# Mutating a minibinder against an Actinoplanes MarR-type protein

The starting design is an 89-residue minibinder that rests its second and third helices, and the loop between them, on an HTH marR-type domain-containing protein from Actinoplanes.

Starting design: LEELKRAIAENKARLDDLEREMRRLGAAPSFHRVLGSLKRQNRHLEERAATADPNSFFLEEDYAAVGRNLDAVRELEADFAAEVRRRAQ

Target: MYREYLAALVLFHQSAAQAVGLGPTDYQALNLLELRGPQTPGALATGLGLTTGATTRLVDRLVSAGYVERTMNTSDRRKITVAAVATPPALTGLLAGVRASIGAYVSGLDRNQQAVLQGYWQAATTGYADAVADLAARRH

Here is the predicted structure of the unmutated complex.
């Protein structure tokens, strides 16, 4: 059950990225910007596990596609942030379809059942994020 | 969901009001660049909300993003107000 779920999740997002013409890392960068809000290029590089140069090229691709833009802070002109400003239209529909299916199931749950599900998502998010950080640290 | 859309519309109204003041008082180009970016981010949130699942379970991240947009709008308002006070001195 659990590994079947992970396979379905990963395969969907890989297929969705391909369908909208984004590389897997470009897709994830856009997702992190939408999820976490505007980030410096350095913070984005760290979150993606990329070099500064790879991150610059990735941001350039997303800016050229119209999904992302760079802005300066009014009080610190040396601080540049990257922010999401659009989602590929086809991606919006793909995500809505999957979320409607899952949402229908979740809507049948009571508050305690939904809280258990939230607890799982928090634990899994922390577990995977910590594991990713540990793998990144091992490269040094 | 309707609460999320109302919050987005409120942020848009604040941005529109600030833009009018910035044009009236002649804000520096850097203020207009930041304002423009916040307006595009707000429009993006509006588009996200228009296709969002109404189940509140999936709206947590959208509410957080709207809150961050409001915080940035308040920061720009404060920065501009400080600039106006400085000119008056």
């Amino acid at each position: 059950m659990y590994r079947e779920y992970l396979a379905a999740l990963v395969l969907f997002h890989q297929s969705a990225a391909q369908a909208v013409g984004l590389g897997p890392t470009d897709y994830q960068a856009l997702n992190l910007l939408e999820l976490r809000g505007p980030q410096t290029p350095g913070a984005l590089a760290t979150g993606l596990g990329l070099t500064t140069g790879a991150t610059t090229r990735l941001v350039d691709r997303l800016v050229s596609a119209g999904y992302v833009e760079r802005t300066m802070n009014t009080s610190d002109r040396r601080k540049i942030t990257v922010a999401a400003v659009a989602t590929p239209p086809a991606l919006t529909g793909l995500l809505a379809g999957v979320r409607a299916s899952i949402g229908a199931y979740v809507s049948g749950l009571d508050r305690n059942q939904q809280a258990v599900l939230q607890g799982y998502w928090q634990a899994a998010t922390t577990g995977y994020a910590d594991a990713v950080a540990d793998l990144a640290a091992r490269r040094h | 969901l309707e609460e999320l859309k109302r919050a987005i519309a409120e942020n848009k109204a604040r941005l529109d009001d600030l833009e009018r003041e910035m044009r009236r008082l002649g804000a520096a180009p850097s203020f207009h660049r930041v304002l423009g970016s916040l307006k595009r981010q707000n429009r993006h949130l509006e588009e996200r909300a228009a296709t969002a699942d109404p189940n509140s379970f999936f709206l947590e991240e959208d509410y957080a993003a709207v809150g961050r947009n409001l915080d940035a709008v308040r920061e720009l308002e404060a920065d501009f107000a400080a600039e106006v006070r400085r000119r008056a001195q």

Residues below belong to the binder unless marked as the target's. Helix 2 crosses the target's strands, with R40 pairing with target E69 and H44 lying against target residues 84–87. Loop residues F57 and F58 meet the target's helices, while R68 in helix 3 reaches the backbone of target L35 and R36. All structures and binding outcomes here are computed, not measured.

Each candidate is made from the baseline, the best design so far, and compared with it.

## 1. L76E

L76E is predicted to improve binding and becomes the baseline. Leucine only grazes target T74, and glutamate has no steady partner. The gain may come from a shift in pose, which lets F58 pack against target R99 and D62 form a salt bridge with it, although S37, T51 and N55 lose contacts.

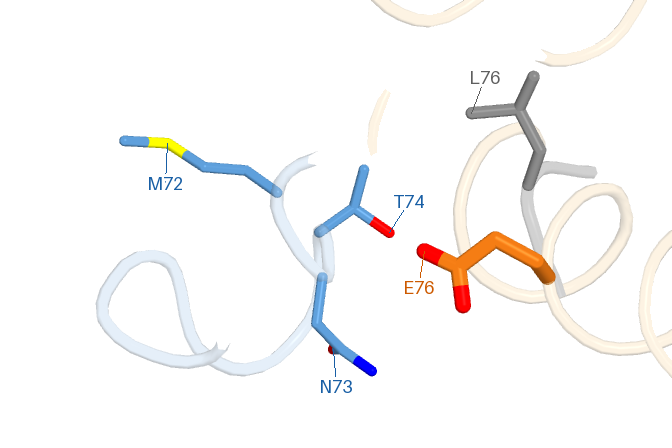
L76E near target M72, N73 and T74, with the old binder laid onto the new pose (old side chain gray, new orange, target blue). Each close-up shows one of several predicted models, with close polar atoms joined by dashes; the description keeps to bonds found in a majority of the models.

## 2. F31L/R40K/E61L/D79Q

With F31L/R40K/E61L/D79Q, predicted affinity is much lower. K40 keeps arginine's salt bridge to target E69 and its packing with target V85, and the other positions make little or no contact before or after. The contacts do not explain the drop.

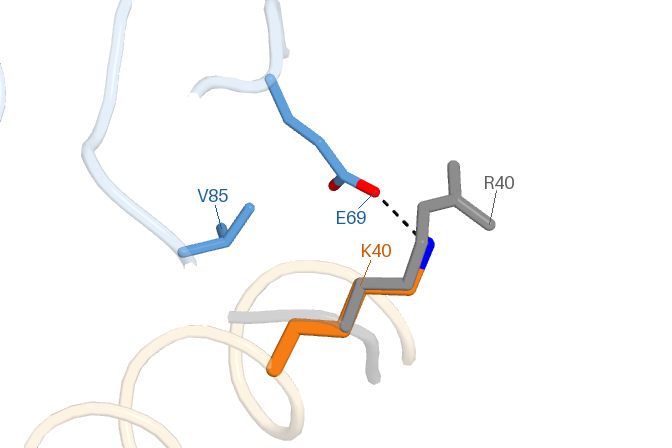
R40K beside target E69 and V85.

## 3. F80S

F80S is predicted to weaken binding sharply. The phenylalanine rests against target T74, whereas the serine variant has no reliable pose. A small polar side chain probably cannot supply the nonpolar packing at this end of helix 3.

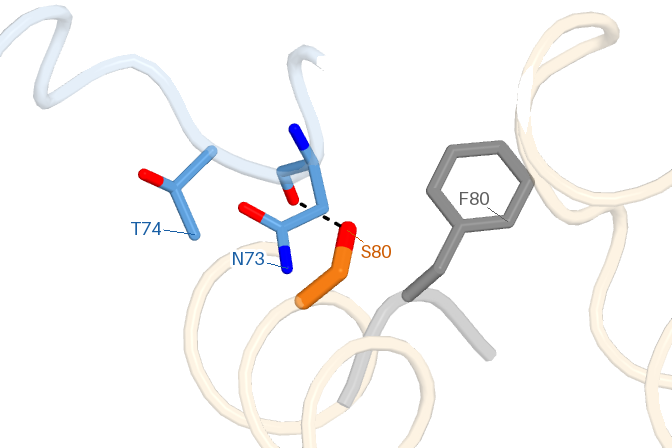
F80S with target N73 and T74.

## 4. R40N/H44K/R48L/R68T

R40N/H44K/R48L/R68T is expected to be a far weaker binder and cannot be placed with confidence. It replaces the residues that pair with target E69, cover target residues 84–87 and hydrogen-bond to target E34 and L35. Their separate costs are unknown.

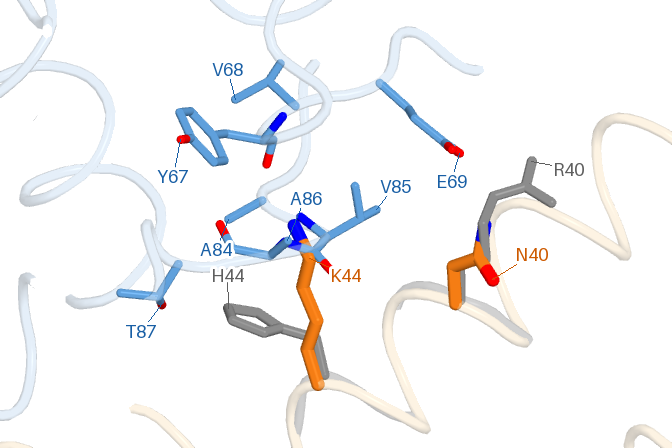
H44K and R40N laid onto the earlier pose, with target E69 and residues 84–87.

## 5. R40F/E61Q/A65E/R87K

The modelled interaction gets much weaker with R40F/E61Q/A65E/R87K. F40 still lies against target E69 and V85 but cannot form a salt bridge, and S37 loses its hydrogen bond to that glutamate. E65 also puts a charge against nonpolar target L35. Either change could contribute.

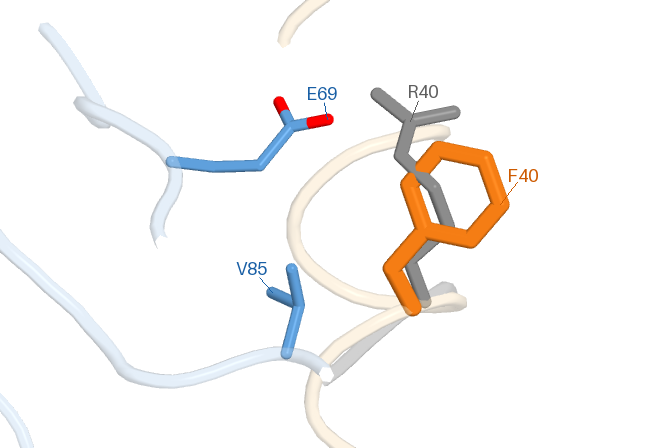
R40F next to target E69 and V85.

## 6. F57Q/D62N/E76V/F80Y

F57Q/D62N/E76V/F80Y is predicted to impair binding. Q57 offers target V106 and W121 a polar amide in place of a ring, N62 loses the salt bridge to target R99, and Y80 leaves target T74. The pose also shifts, so no single cause stands out.

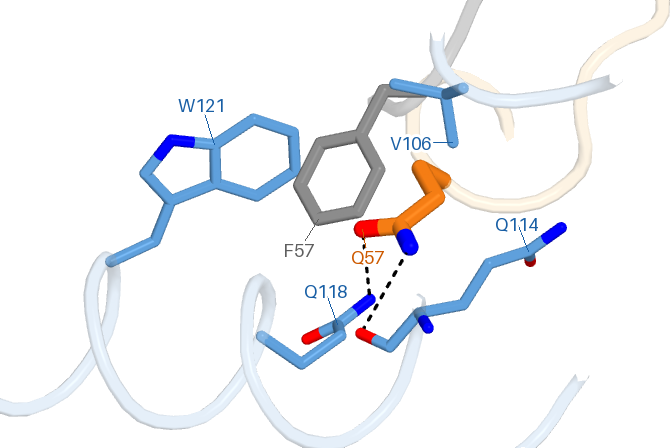
F57Q with target V106, Q114, Q118 and W121, the old binder laid onto the new pose.

## 7. R33E/F57Y/F80L

Predicted affinity is higher for R33E/F57Y/F80L, which is carried forward. Y57 preserves the ring's packing with target G103, V106 and W121 and adds a hydrogen bond to target Q118. L80 still meets target T74, and position 33 has no steady contact either way. The new bond may help, but it is not tested alone.

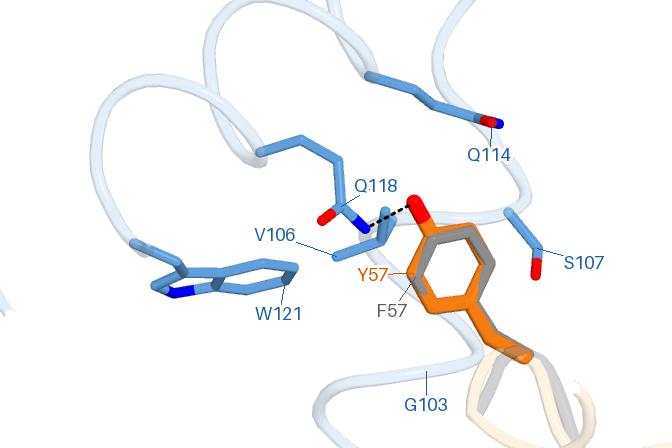
F57Y among target G103, V106, Q118 and W121.

## 8. R40L/H44L/N69D

R40L/H44L/N69D is predicted to impair binding severely, leaving no dependable pose. Leucines cannot reproduce R40's salt bridge to target E69 or H44's hydrogen bond to target E34. N69 bonds to the backbone of target E34, where an acidic replacement may be repelled.

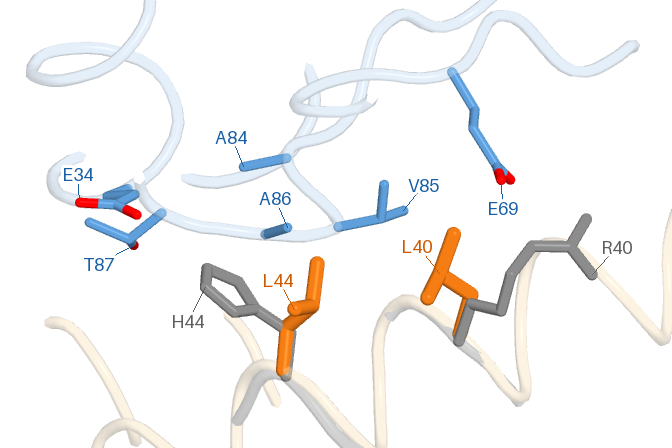
H44L and R40L laid onto the earlier pose, with target E34, E69 and residues 84–87.

## 9. N11I/A52F/V73I/A81V

With N11I/A52F/V73I/A81V the modelled interaction gets stronger, and all four join the baseline. None of these positions steadily touches the target before or after, though H44 gains a hydrogen bond to target T87. The more hydrophobic side chains might act through the binder's own packing.

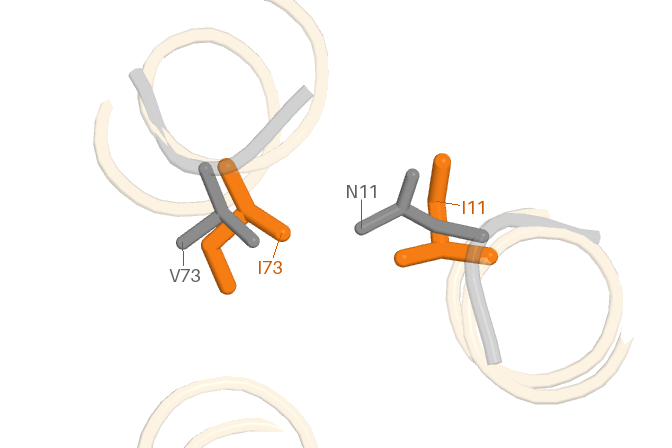
N11I and V73I, with no target residue close enough to draw.

## 10. E83G

E83G leaves predicted affinity about the same and is not kept. The glutamate only brushes target T74, so glycine has little contact to give up.

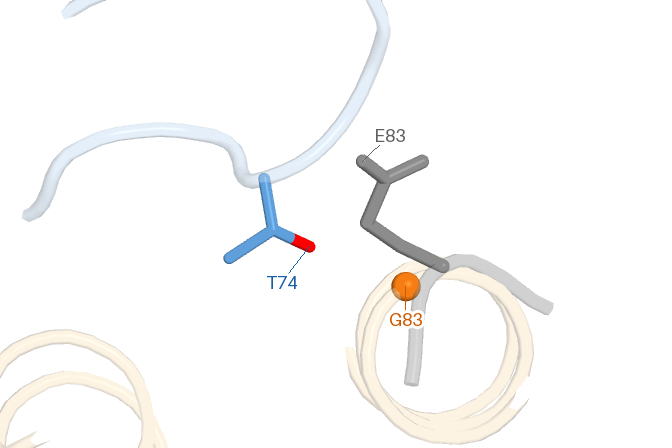
E83G near target T74.

## 11. R40K/F58L/D62N/E83R

R40K/F58L/D62N/E83R is expected to be a much weaker binder. K40 retains arginine's contacts, but L58 no longer reaches target I102 and G103, and neutral N62 loses the salt bridge to target R99. Thinning both the packing and the charge pairing on one target helix plausibly contributes.

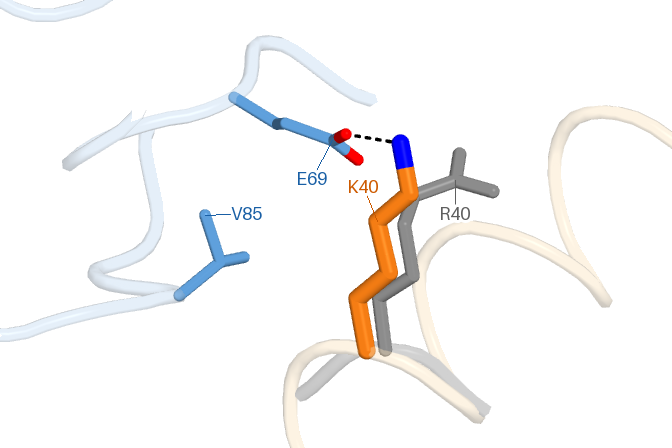
R40K with target E69 and V85.

## 12. Y57H

Y57H lowers predicted affinity. Histidine stays against target G103 and V106 and hydrogen-bonds to target S107, but gives up target W121 and Q118. The smaller, more polar ring seems to fill this site less well.

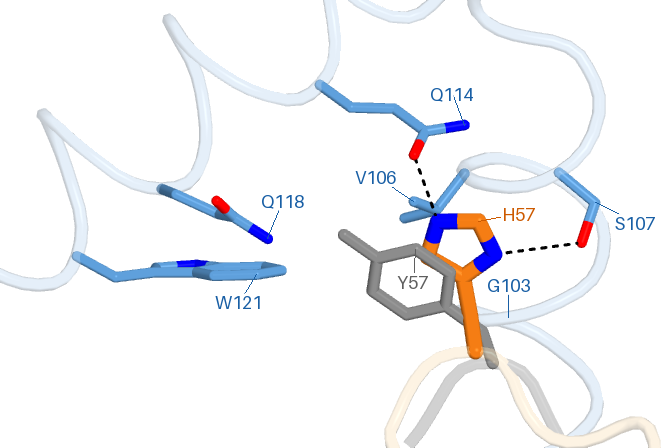
Y57H among target V106, S107, Q118 and W121.

## 13. F58L/A72H/D79K

F58L/A72H/D79K is predicted to weaken binding. L58 again keeps target R99 while losing target I102 and G103, and D62's salt bridge disappears. H72 sits against target P38 as alanine does, and position 79 remains peripheral, making position 58 the likeliest cause, though an unproven one.

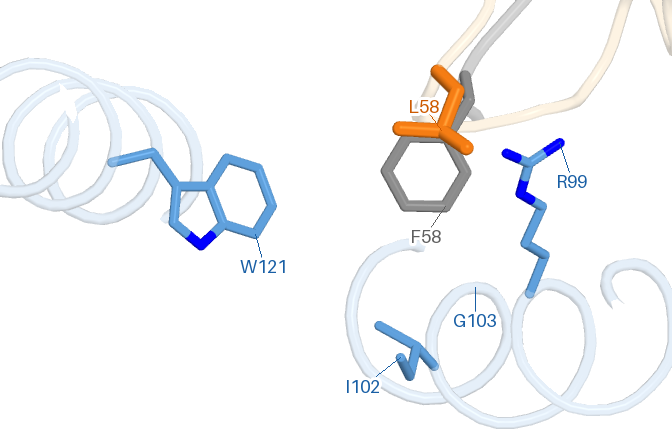
F58L beside target R99, I102, G103 and W121.

## 14. Y57F/R68E/N69P/D79P

For Y57F/R68E/N69P/D79P, predicted affinity is far lower. F57 lacks the bond to target Q118, and positions 68 and 69 lose their hydrogen bonds to the backbone of target L35 and E34. Both prolines touch the target, but proline has no backbone NH and may disrupt helix 3.

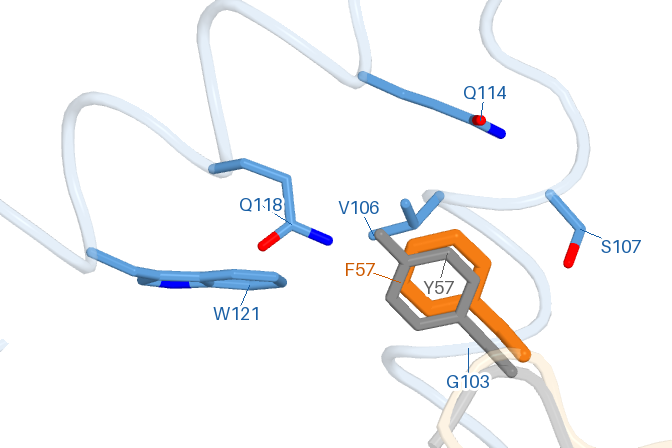
Y57F with target V106, Q114, Q118 and W121.

## 15. S37G/A65R/E83D

S37G/A65R/E83D makes the modelled interaction much weaker. D83 gains hydrogen bonds to target T74 and S75, but G37 loses serine's bond to target E69 and its packing with target T71. R65 brings a long, charged side chain against target L35. These changes appear to outweigh any benefit from the new bonds.

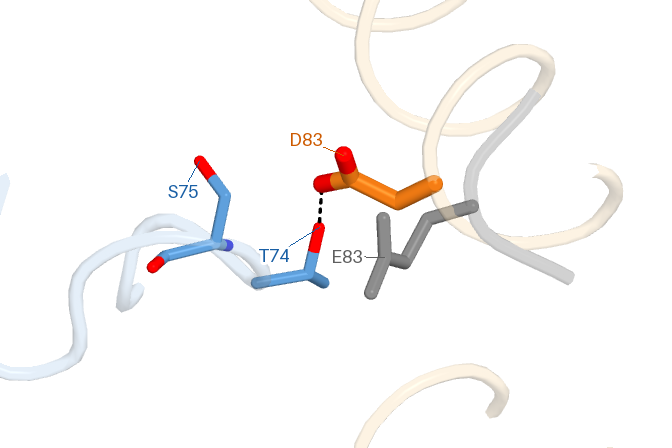
E83D beside target T74 and S75.

## 16. S30G/R40H/Y57F/E76Q

Predicted binding is essentially unchanged by S30G/R40H/Y57F/E76Q, so the baseline stays. H40 replaces the salt bridge to target E69 with a hydrogen bond, and F57 keeps target V106 and W121 without bonding to target Q118. Unless the mutations offset each other, neither arginine's charge nor tyrosine's hydroxyl seems essential.

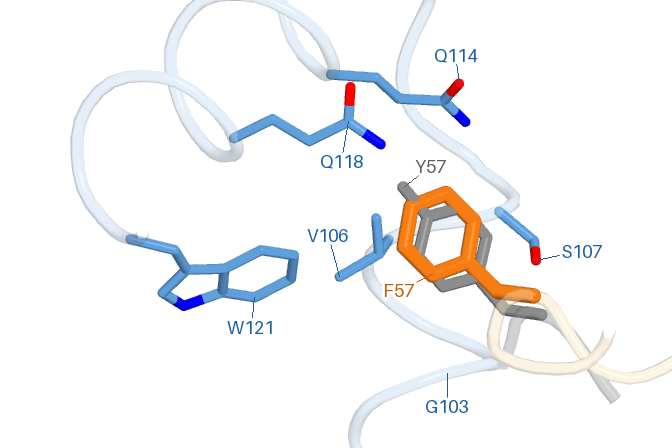
Y57F among target V106, Q114, Q118 and W121.

## 17. F58V

F58V is expected to be a weaker binder. Valine touches target R99 but not target I102 or G103, and H44, Y57 and D62 each lose a polar contact. This single mutation suggests that the ring both covers the target helix and helps seat the wider interface.

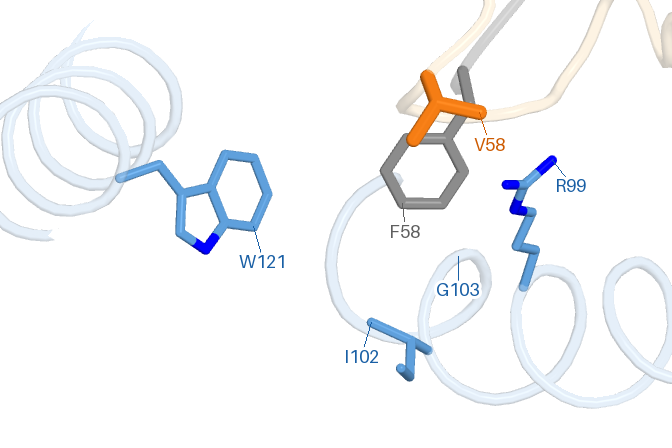
F58V with target R99, I102, G103 and W121.

## 18. F31M/R48Q/F58D/L80V

F31M/R48Q/F58D/L80V is predicted to weaken binding greatly. D58 forms a salt bridge with target R99 but gives up the ring's packing. Q48 loses the bond to the backbone of target E34, and V80 scarcely reaches target T74. One new charge pair apparently cannot cover these losses.

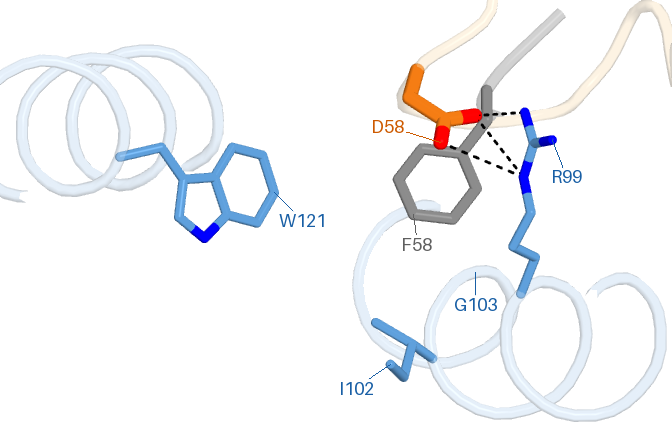
F58D near target R99, I102, G103 and W121.

## 19. Y57D/D62E/R68H

With Y57D/D62E/R68H, the modelled interaction gets far weaker. D57 bonds to target S107 but loses target W121 and Q118, as histidine does. H68 lacks arginine's bond to the backbone of target L35. Since E62 preserves the salt bridge to target R99, the other two mutations are the likelier causes.

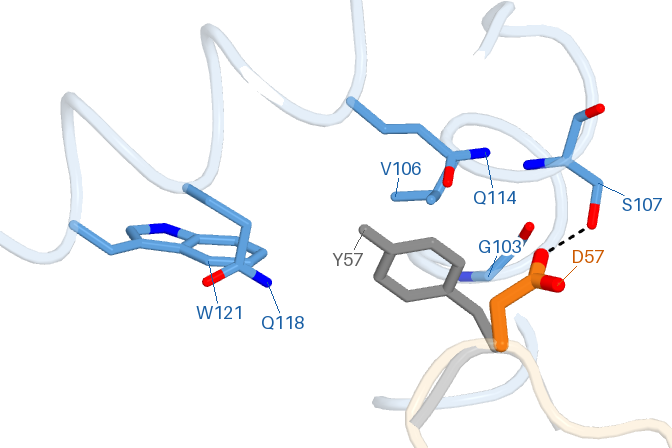
Y57D among target V106, S107, Q118 and W121.

## The best design and what this target favors

Candidate 9 is the best overall, with much higher predicted affinity than the start. It carries N11I/R33E/A52F/F57Y/V73I/L76E/F80L/A81V.

Final design: LEELKRAIAEIKARLDDLEREMRRLGAAPSFHEVLGSLKRQNRHLEERAATFDPNSYFLEEDYAAVGRNLDAIREEEADLVAEVRRRAQ

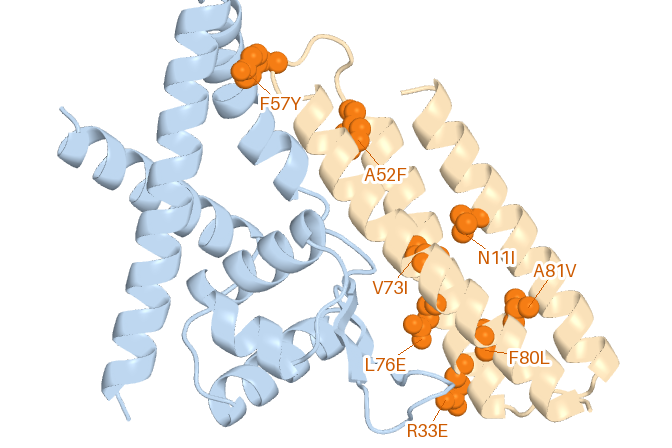
The final complex, target pale blue and binder pale orange, with side chains that differ from the start as orange spheres.

The predictions favor two aromatic residues in the loop: tyrosine or phenylalanine at 57 against target V106 and W121, and phenylalanine at 58 across target R99, I102 and G103. Position 80 suits a sizeable hydrophobic side chain, leucine or phenylalanine, against target T74. Single mutations support the importance of all three positions.

Combined mutations point, less certainly, to an acid at 62 for target R99, serine at 37 and arginine or histidine at 40 for target E69, and histidine at 44 along target residues 84–87. They also favor keeping R48, R68 and N69 as hydrogen-bond donors to the backbone of target E34 and L35, with a small alanine at 65.

The predictions discourage smaller or charged replacements for the loop aromatics, serine at 80 and probably prolines in helix 3. New polar contacts that come at the cost of aromatic packing consistently accompany lower predicted affinity.